# Binder variants against the tRNA-binding domain of a phenylalanine--tRNA ligase

The target was the tRNA-binding domain of the phenylalanine--tRNA ligase beta subunit from Blochmanniella floridana.

Target sequence: SNKFYGIVIAKIIECQVHPSLADTWIMTVNSGGGNIINIITNNMNYNKNTKVVVANIGAILPNGNIIKQINIQGRKSEGVLCTFSMLGLNYYTQKGIIELPIDAPIGCNFY

Starting minibinder sequence: SSSERFMAMLKDIYEEIEKLGGEEREKARKDNKEFLRGLRKFSRLAGKKERADFIQSLIEKLS

Computed backbone of the complex, before any changes:
């Protein structure tokens, strides 16, 4: 019984600084099956080739929130890079996005 | 290795859960089991039997 949908393993393939917003990055992310999306984040952990957990547009997080496309300064953000707290692990003190082992399979549903 | 560091992180998370008390711990155990099941699934898909078995052992301790 998989309770959470739209949450997938992905890989950061490019990171660039947002041209007009401080402390903001534009991540180009491969979420499998040739699906390349842009995610805008103020998360400081943005190494190229990092395996990550992405909540796609329409994804339902453990807290019931539904991920939507947002626009920030004329740029679309098409998903969210998940942190531990987003997946219900609020007690864990590590900040930043979840980083998976290099062998994590891109496109696999996390749940 | 990245797999070894990842397993160490999972053990740290487990230990932090066990420091909690009462209903907070029970909720954290449930949430962590769901998270670990996801990690076990992709570890199995990647052919990482040792990591998948380690994750399974944590799930059992949380059950």
């Amino acid at each position: 019984s998989n309770k959470f949908y739209g949450i997938v393993i992905a890989k950061i393939i490019e990171c660039q600084v947002h041209p007009s917003l401080a402390d903001t990055w534009i991540m180009t992310v491969n979420s499998g099956g040739g699906n390349i999306i842009n995610i805008i984040t103020n998360n400081m952990n943005y190494n190229k080739n990092t395996k990550v957990v992405v909540a796609n547009i329409g994804a339902i997080l453990p807290n019931g929130n539904i991920i939507k496309q947002i626009n920030i300064q004329g740029r679309k953000s098409e998903g969210v890079l998940c942190t531990f707290s987003m997946l219900g692990l609020n007690y864990y003190t590590q900040k930043g996005i979840i980083e998976l082992p290099i062998d994590a399979p891109i496109g696999c549903n996390f749940y | 290795s990245s797999s070894e560091r990842f397993m160490a992180m999972l053990k740290d998370i487990y230990e932090e859960i066990e420091k909690l008390g009462g209903e907070e711990r029970e909720k954290a155990r449930k949430d962590n089991k769901e998270f670990l099941r996801g990690l076990r699934k992709f570890s199995r898909l990647a052919g990482k039997k040792e990591r998948a078995d380690f994750i399974q052992s944590l799930i059992e301790k949380l059950s």

All structures and binding outcomes described here were computed rather than measured.

## Round 1: S2F

Swapping S2, in the binder's first helix, for phenylalanine gave a far poorer predicted binder. The serine had only grazed target P101 and I102, whereas the ring rested against target L100 and P101. A bulky hydrophobic group may have been awkward to fit beside this loop, though the contacts alone did not explain so large a penalty. The starting design remained the current lead.

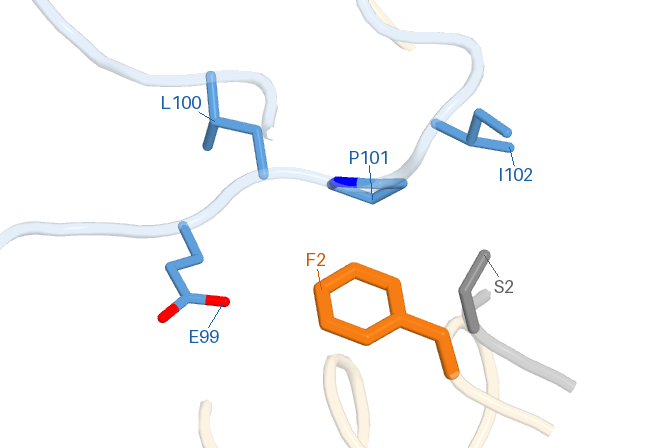
S2F beside target E99, L100, P101 and I102, with the old side chain in gray, the new one in orange and target residues in blue. Each close-up shows one of several predicted models, with close polar atoms joined by dashes; only those that persist from model to model count as bonds in the text.

## Round 2: F42I

The F42I swap in the binder's second helix was expected to enhance affinity. Phenylalanine had spread across target I9, L100, P101, A104, P105 and F110, while the smaller isoleucine kept to I9, L100 and P105. Elsewhere, binder I13 reached target L89, and binder E16 gained hydrogen bonds to the backbone and side chain of target T93.

A more compact hydrophobic residue may have let the first helix settle better against the target. F42I was carried forward in the current lead.

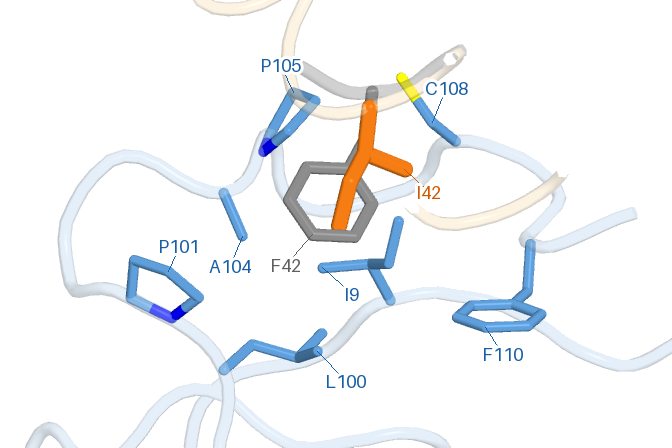
F42I among target I9, L100, P101, A104, P105, C108 and F110.

## Round 3: K41I

Isoleucine in place of binder K41, also in the second helix, was predicted to destabilize the complex. Lysine had hydrogen-bonded to the backbone of target N109 and Y111, but isoleucine, with no side-chain donor, found no lasting partner. Some first-helix contacts also disappeared, and a new salt bridge from binder E34 to target K3 apparently did not compensate. The lysine was kept.

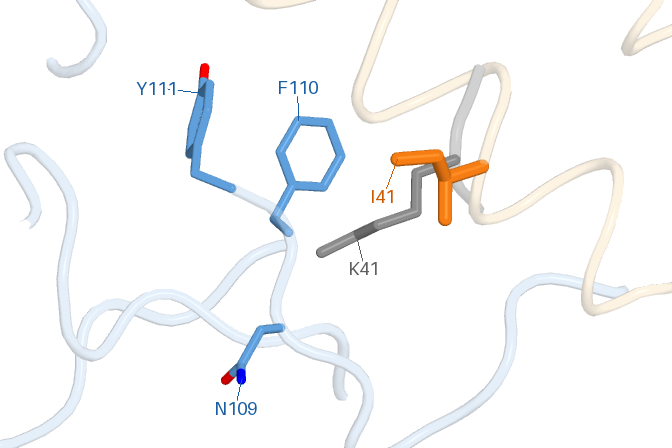
K41I near target N109, F110 and Y111.

## Round 4: A46Y

A46Y, at the end of the binder's second helix, was inferior to the current lead by the score. Alanine had sat against target D103; tyrosine lay on target P105 instead, and binder L45 lost its hold on target P105 and C108. Displacing that leucine plausibly outweighed the gains, which included a salt bridge between binder K48 and target D103. The swap was dropped.

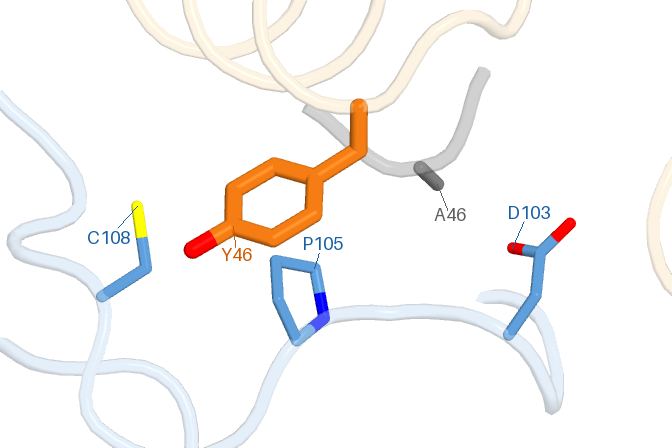
A46Y with target D103, P105 and C108.

## Round 5: K41E

Changing binder K41 to glutamate was expected to reduce affinity. Like isoleucine, glutamate made no persistent contact with the target, and binder E16 also lost its hydrogen bonds to target T93. A carboxylate cannot donate hydrogen bonds to backbone carbonyls as lysine can. Together, the two swaps suggested that this position needed a long hydrogen-bond donor, and K41 stayed.

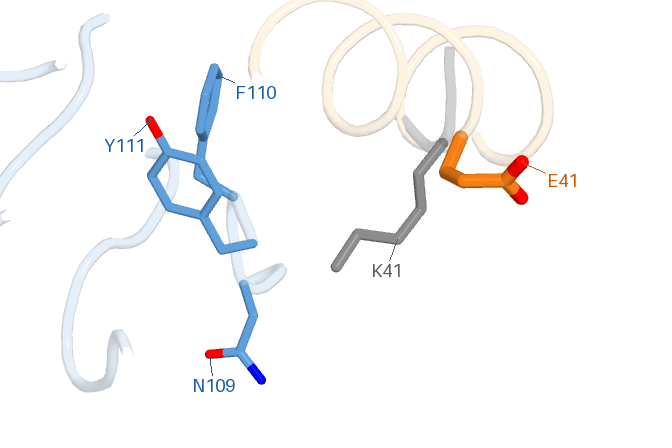
K41E alongside target N109, F110 and Y111.

## Round 6: L45Y

The L45Y swap in the binder's second helix left predicted affinity about the same. Leucine had touched both target P105 and C108, while tyrosine retained only P105. Aromatic rings often pack well against proline, which may have offset the lost contact. The current lead kept its leucine.

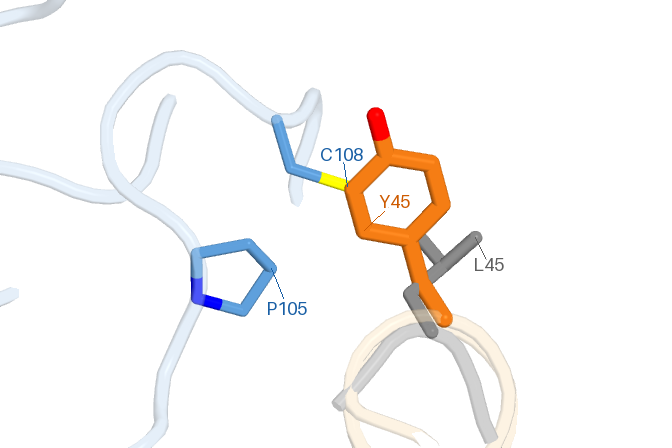
L45Y next to target P105 and C108.

## Round 7: A28F

With phenylalanine replacing A28 in the binder's second helix, the design was level with the current lead by the score. Alanine had met target Y91, whereas the ring reached target L89 and Y92. Binder M9 and I13 both lost contact with that Y92, while binder R5 gained a salt bridge to target E99. The larger residue seemed to redistribute contacts without a net benefit, and it was not retained.

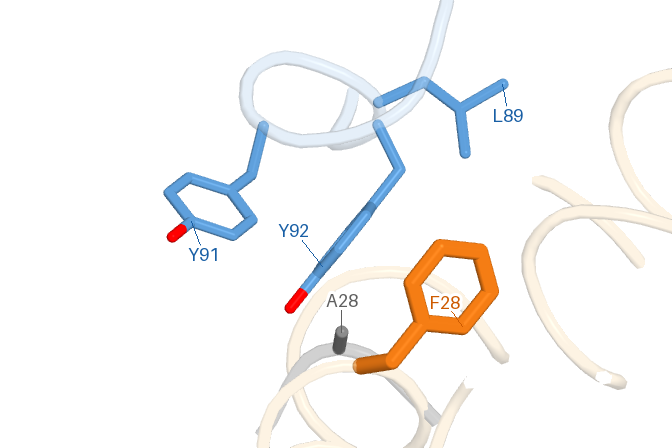
A28F with target L89, Y91 and Y92.

## Round 8: A46H

Swapping binder A46 for histidine was predicted to destabilize the complex greatly. As with tyrosine, the side chain moved from target D103 to P105, and binder L45 came away from target P105 and C108. This again pointed to competition between neighbouring binder residues, although the contacts did not show why histidine fared worse than the larger tyrosine. Alanine remained.

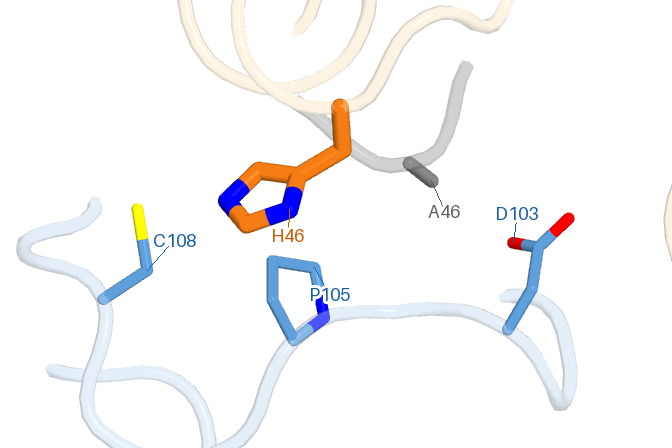
A46H beside target D103, P105 and C108.

## Round 9: I17K

I17K, in the binder's first helix, produced a comparable predicted binder. Both the old and the new side chain leaned on target Y91. Lysine has a hydrocarbon stem that can lie along a ring while its charged tip stays in water, which may explain why it could stand in for isoleucine. The current lead was unchanged.

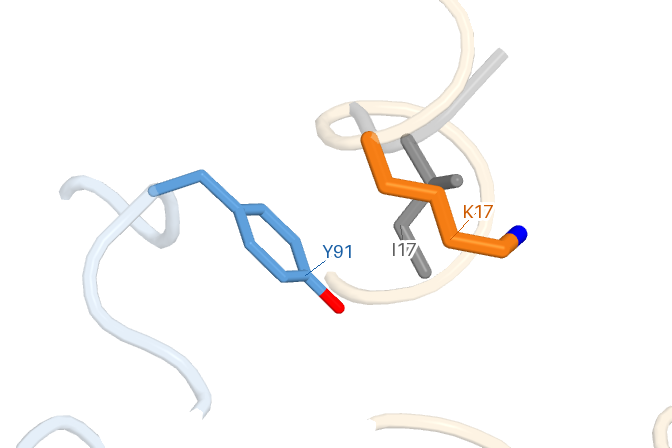
I17K next to target Y91.

## Round 10: F6Y

The F6Y swap in the binder's first helix was expected to have little effect on affinity. Tyrosine preserved the ring's contacts with target L100 and P101 and added a hydrogen bond to the backbone of target E99. Binder N32 and F35 also engaged target Y92, but binder M9 and I13 let go of target F84. The gains and losses appeared to cancel, and phenylalanine was kept.

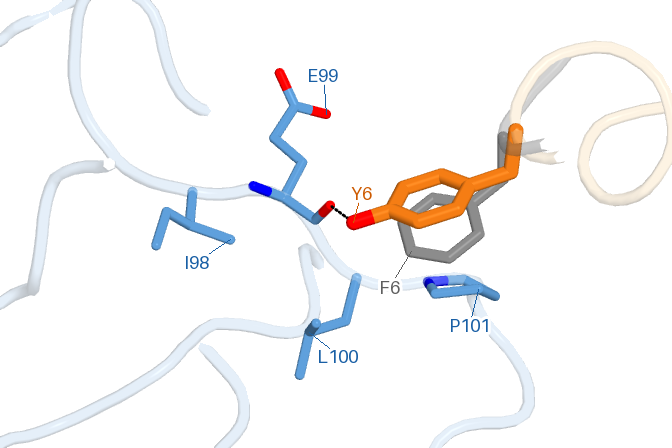
F6Y near target I98, E99, L100 and P101.

## Round 11: E16T

Threonine in place of E16, in the binder's first helix, made little difference by the score. Glutamate had contacted target Y92 and T93 and hydrogen-bonded to the latter. The shorter threonine gave up those bonds and nestled against target Y91 and Y92. Among other shifts, binder S2 gained a hydrogen bond to the backbone of target I102. The bonds to target T93 thus seemed replaceable, but the swap was not adopted.

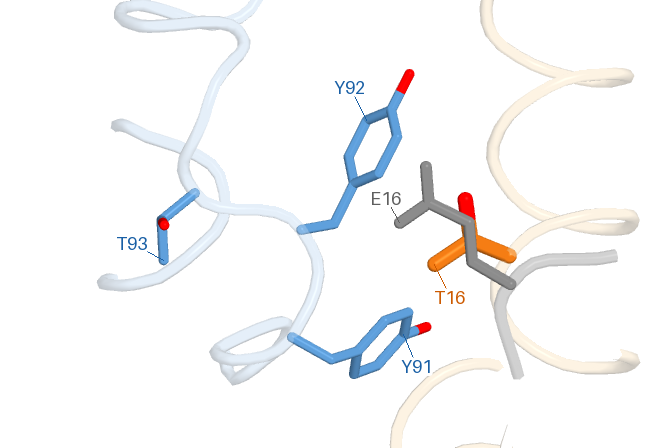
E16T with target Y91, Y92 and T93.

## Round 12: A46D

Replacing binder A46 with aspartate was expected to reduce affinity sharply. Aspartate kept alanine's contact with target D103 and added P105, but it brought a negative charge close to the negatively charged D103. Binder L45 once more lost target P105 and C108. That loss was common to all three replacements of this alanine, and here charge repulsion probably added to the cost. The swap was discarded.

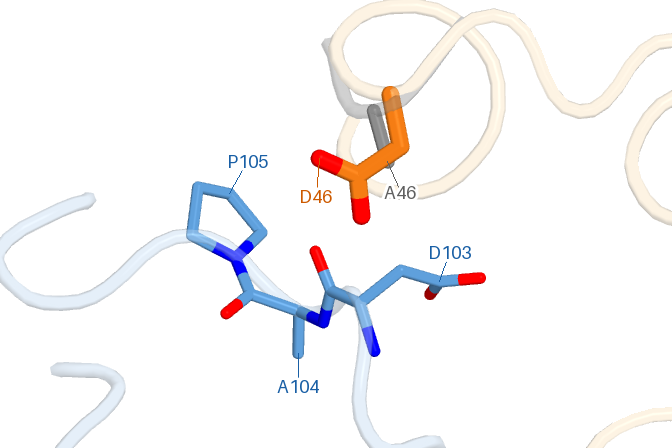
A46D alongside target D103, A104 and P105.

## Round 13: N32F

N32F, in the binder's second helix, left the predicted stability of the complex essentially unchanged. Asparagine had only brushed target L89 and Y91. Phenylalanine made firmer contact with L89, but binder I13 lost its own contact with that target residue. One hydrophobic contact seemed simply to replace another, and the current lead retained asparagine.

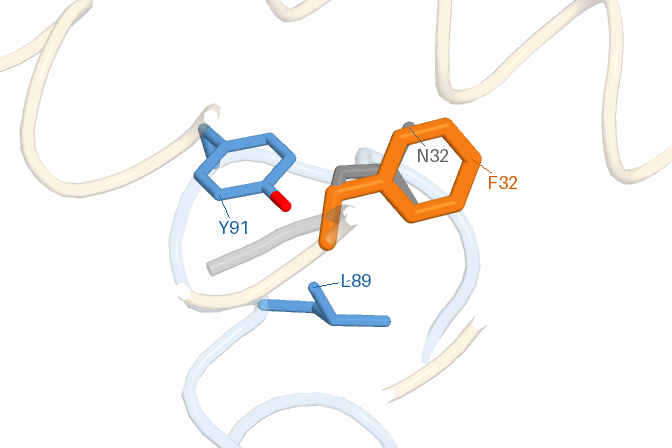
N32F near target L89 and Y91.

## Round 14: L45H

Histidine in place of binder L45 gave neither a better nor a poorer predicted binder. Its ring covered target P105 and C108, just as leucine had. Along with the tyrosine variant, this suggested that the position accepted several fairly large side chains able to reach target P105. Leucine stayed in the current lead.

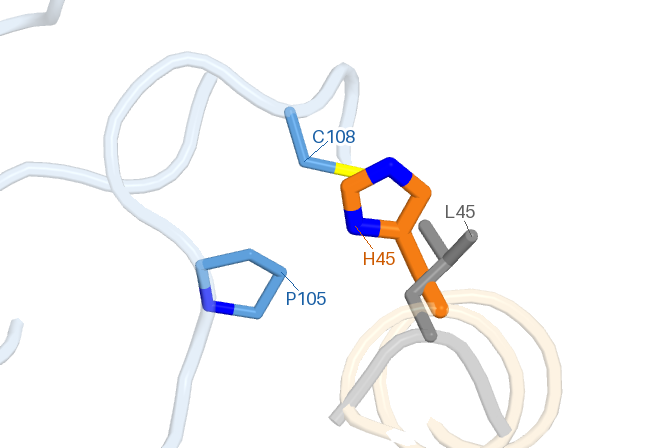
L45H beside target P105 and C108.

## Round 15: E34L

The E34L swap in the binder's second helix was predicted to stabilize the complex. Glutamate had scarcely reached target Y111, whereas leucine packed against it, with no contact changes elsewhere. A nonpolar side chain can cover an aromatic ring without the cost of stripping water from a charge, which was the likely source of the gain. E34L joined F42I in the current lead.

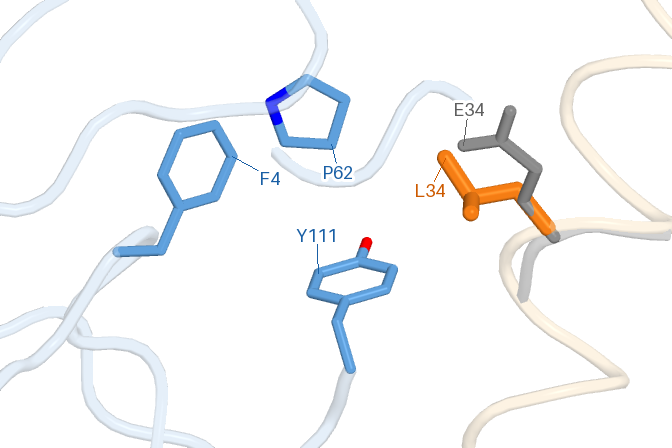
E34L with target F4, P62 and Y111.

## Round 16: L39A

L39A, also in the binder's second helix, was superior to the current lead by the score. Leucine had pressed against target F110, which alanine hardly touched. Binder S2, meanwhile, settled onto target P101 and I102 and hydrogen-bonded to the I102 backbone. Binder I13 lost target Y91, and binder I42 lost target P105.

Removing bulk may have allowed the helices to sit more favorably, since the new contacts arose away from the swap itself. L39A was carried forward.

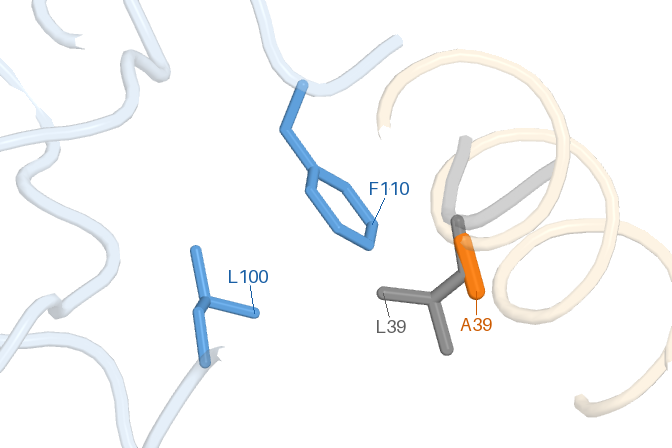
L39A near target L100 and F110.

## Round 17: I13N

Swapping I13, in the binder's first helix, for asparagine left expected affinity about where it was. Isoleucine had lain against target F84, L89 and Y92. Asparagine kept Y92 and formed hydrogen bonds to target Q94 and the backbone of target T93. Elsewhere, binder E24 and N32 gained hydrogen bonds to target Y91 and Y92, respectively, while binder R5 lost its salt bridge to target E99. New polar contacts apparently balanced the losses, and the swap was not kept.

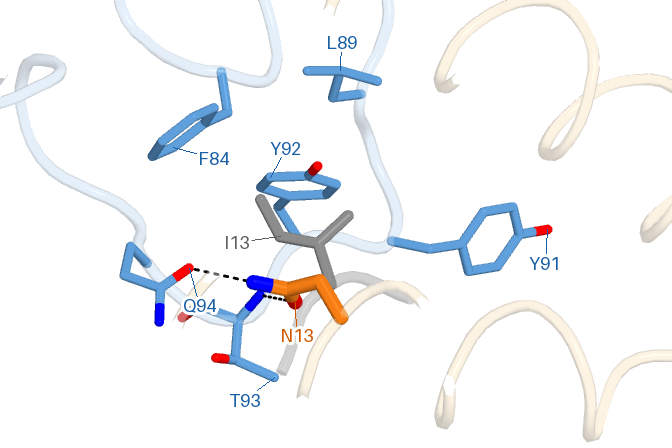
I13N among target F84, L89, Y91, Y92, T93 and Q94.

## The design with E34L, L39A and F42I

The best design of the series combined E34L, L39A and F42I. It was a far better predicted binder than the starting design, and its interface was modelled with confidence.

Final sequence: SSSERFMAMLKDIYEEIEKLGGEEREKARKDNKLFLRGARKISRLAGKKERADFIQSLIEKLS

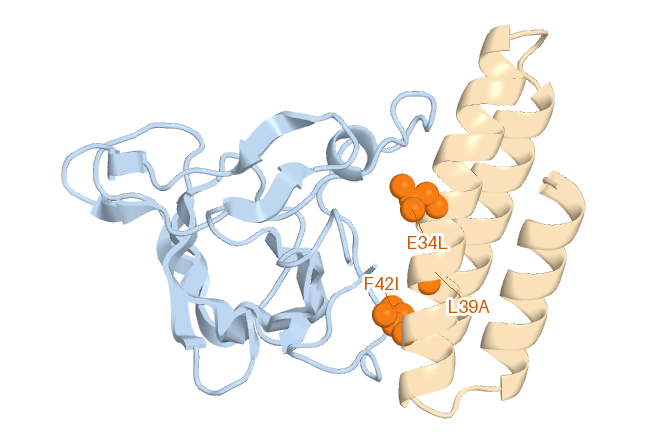
The whole final complex, with the target in pale blue, the binder in pale orange and the side chains changed by E34L, L39A and F42I as orange spheres.

## What this target wants from a binder

The predictions favored a largely hydrophobic face built from the binder's first two helices. On the second, F35 met target L87, L89, I98 and F110, although that position was never varied. Position 42 did better with isoleucine than phenylalanine and finished against target I9, L100 and F110. Position 34 preferred leucine to glutamate beside target F4, P62 and Y111, and position 39 preferred a small alanine to leucine. On the first helix, either phenylalanine or tyrosine at position 6 covered target L100 and P101.

Among polar contacts, the predictions most clearly favored lysine at binder position 41, bonded to the backbone of target N109 and Y111. Binder R5 and R51 formed salt bridges with target E99 and D103, respectively, but were not tested directly. Binder positions 13, 16, 17, 28, 32 and 45 tolerated the alternatives tried.

The choices to avoid, by these predictions, were a bulky ring at binder position 2, loss of the donor at 41, and a larger or acidic replacement for alanine at 46, next to target D103. None of the swaps that enlarged a side chain improved predicted binding, so this surface appeared to reward fit more than bulk.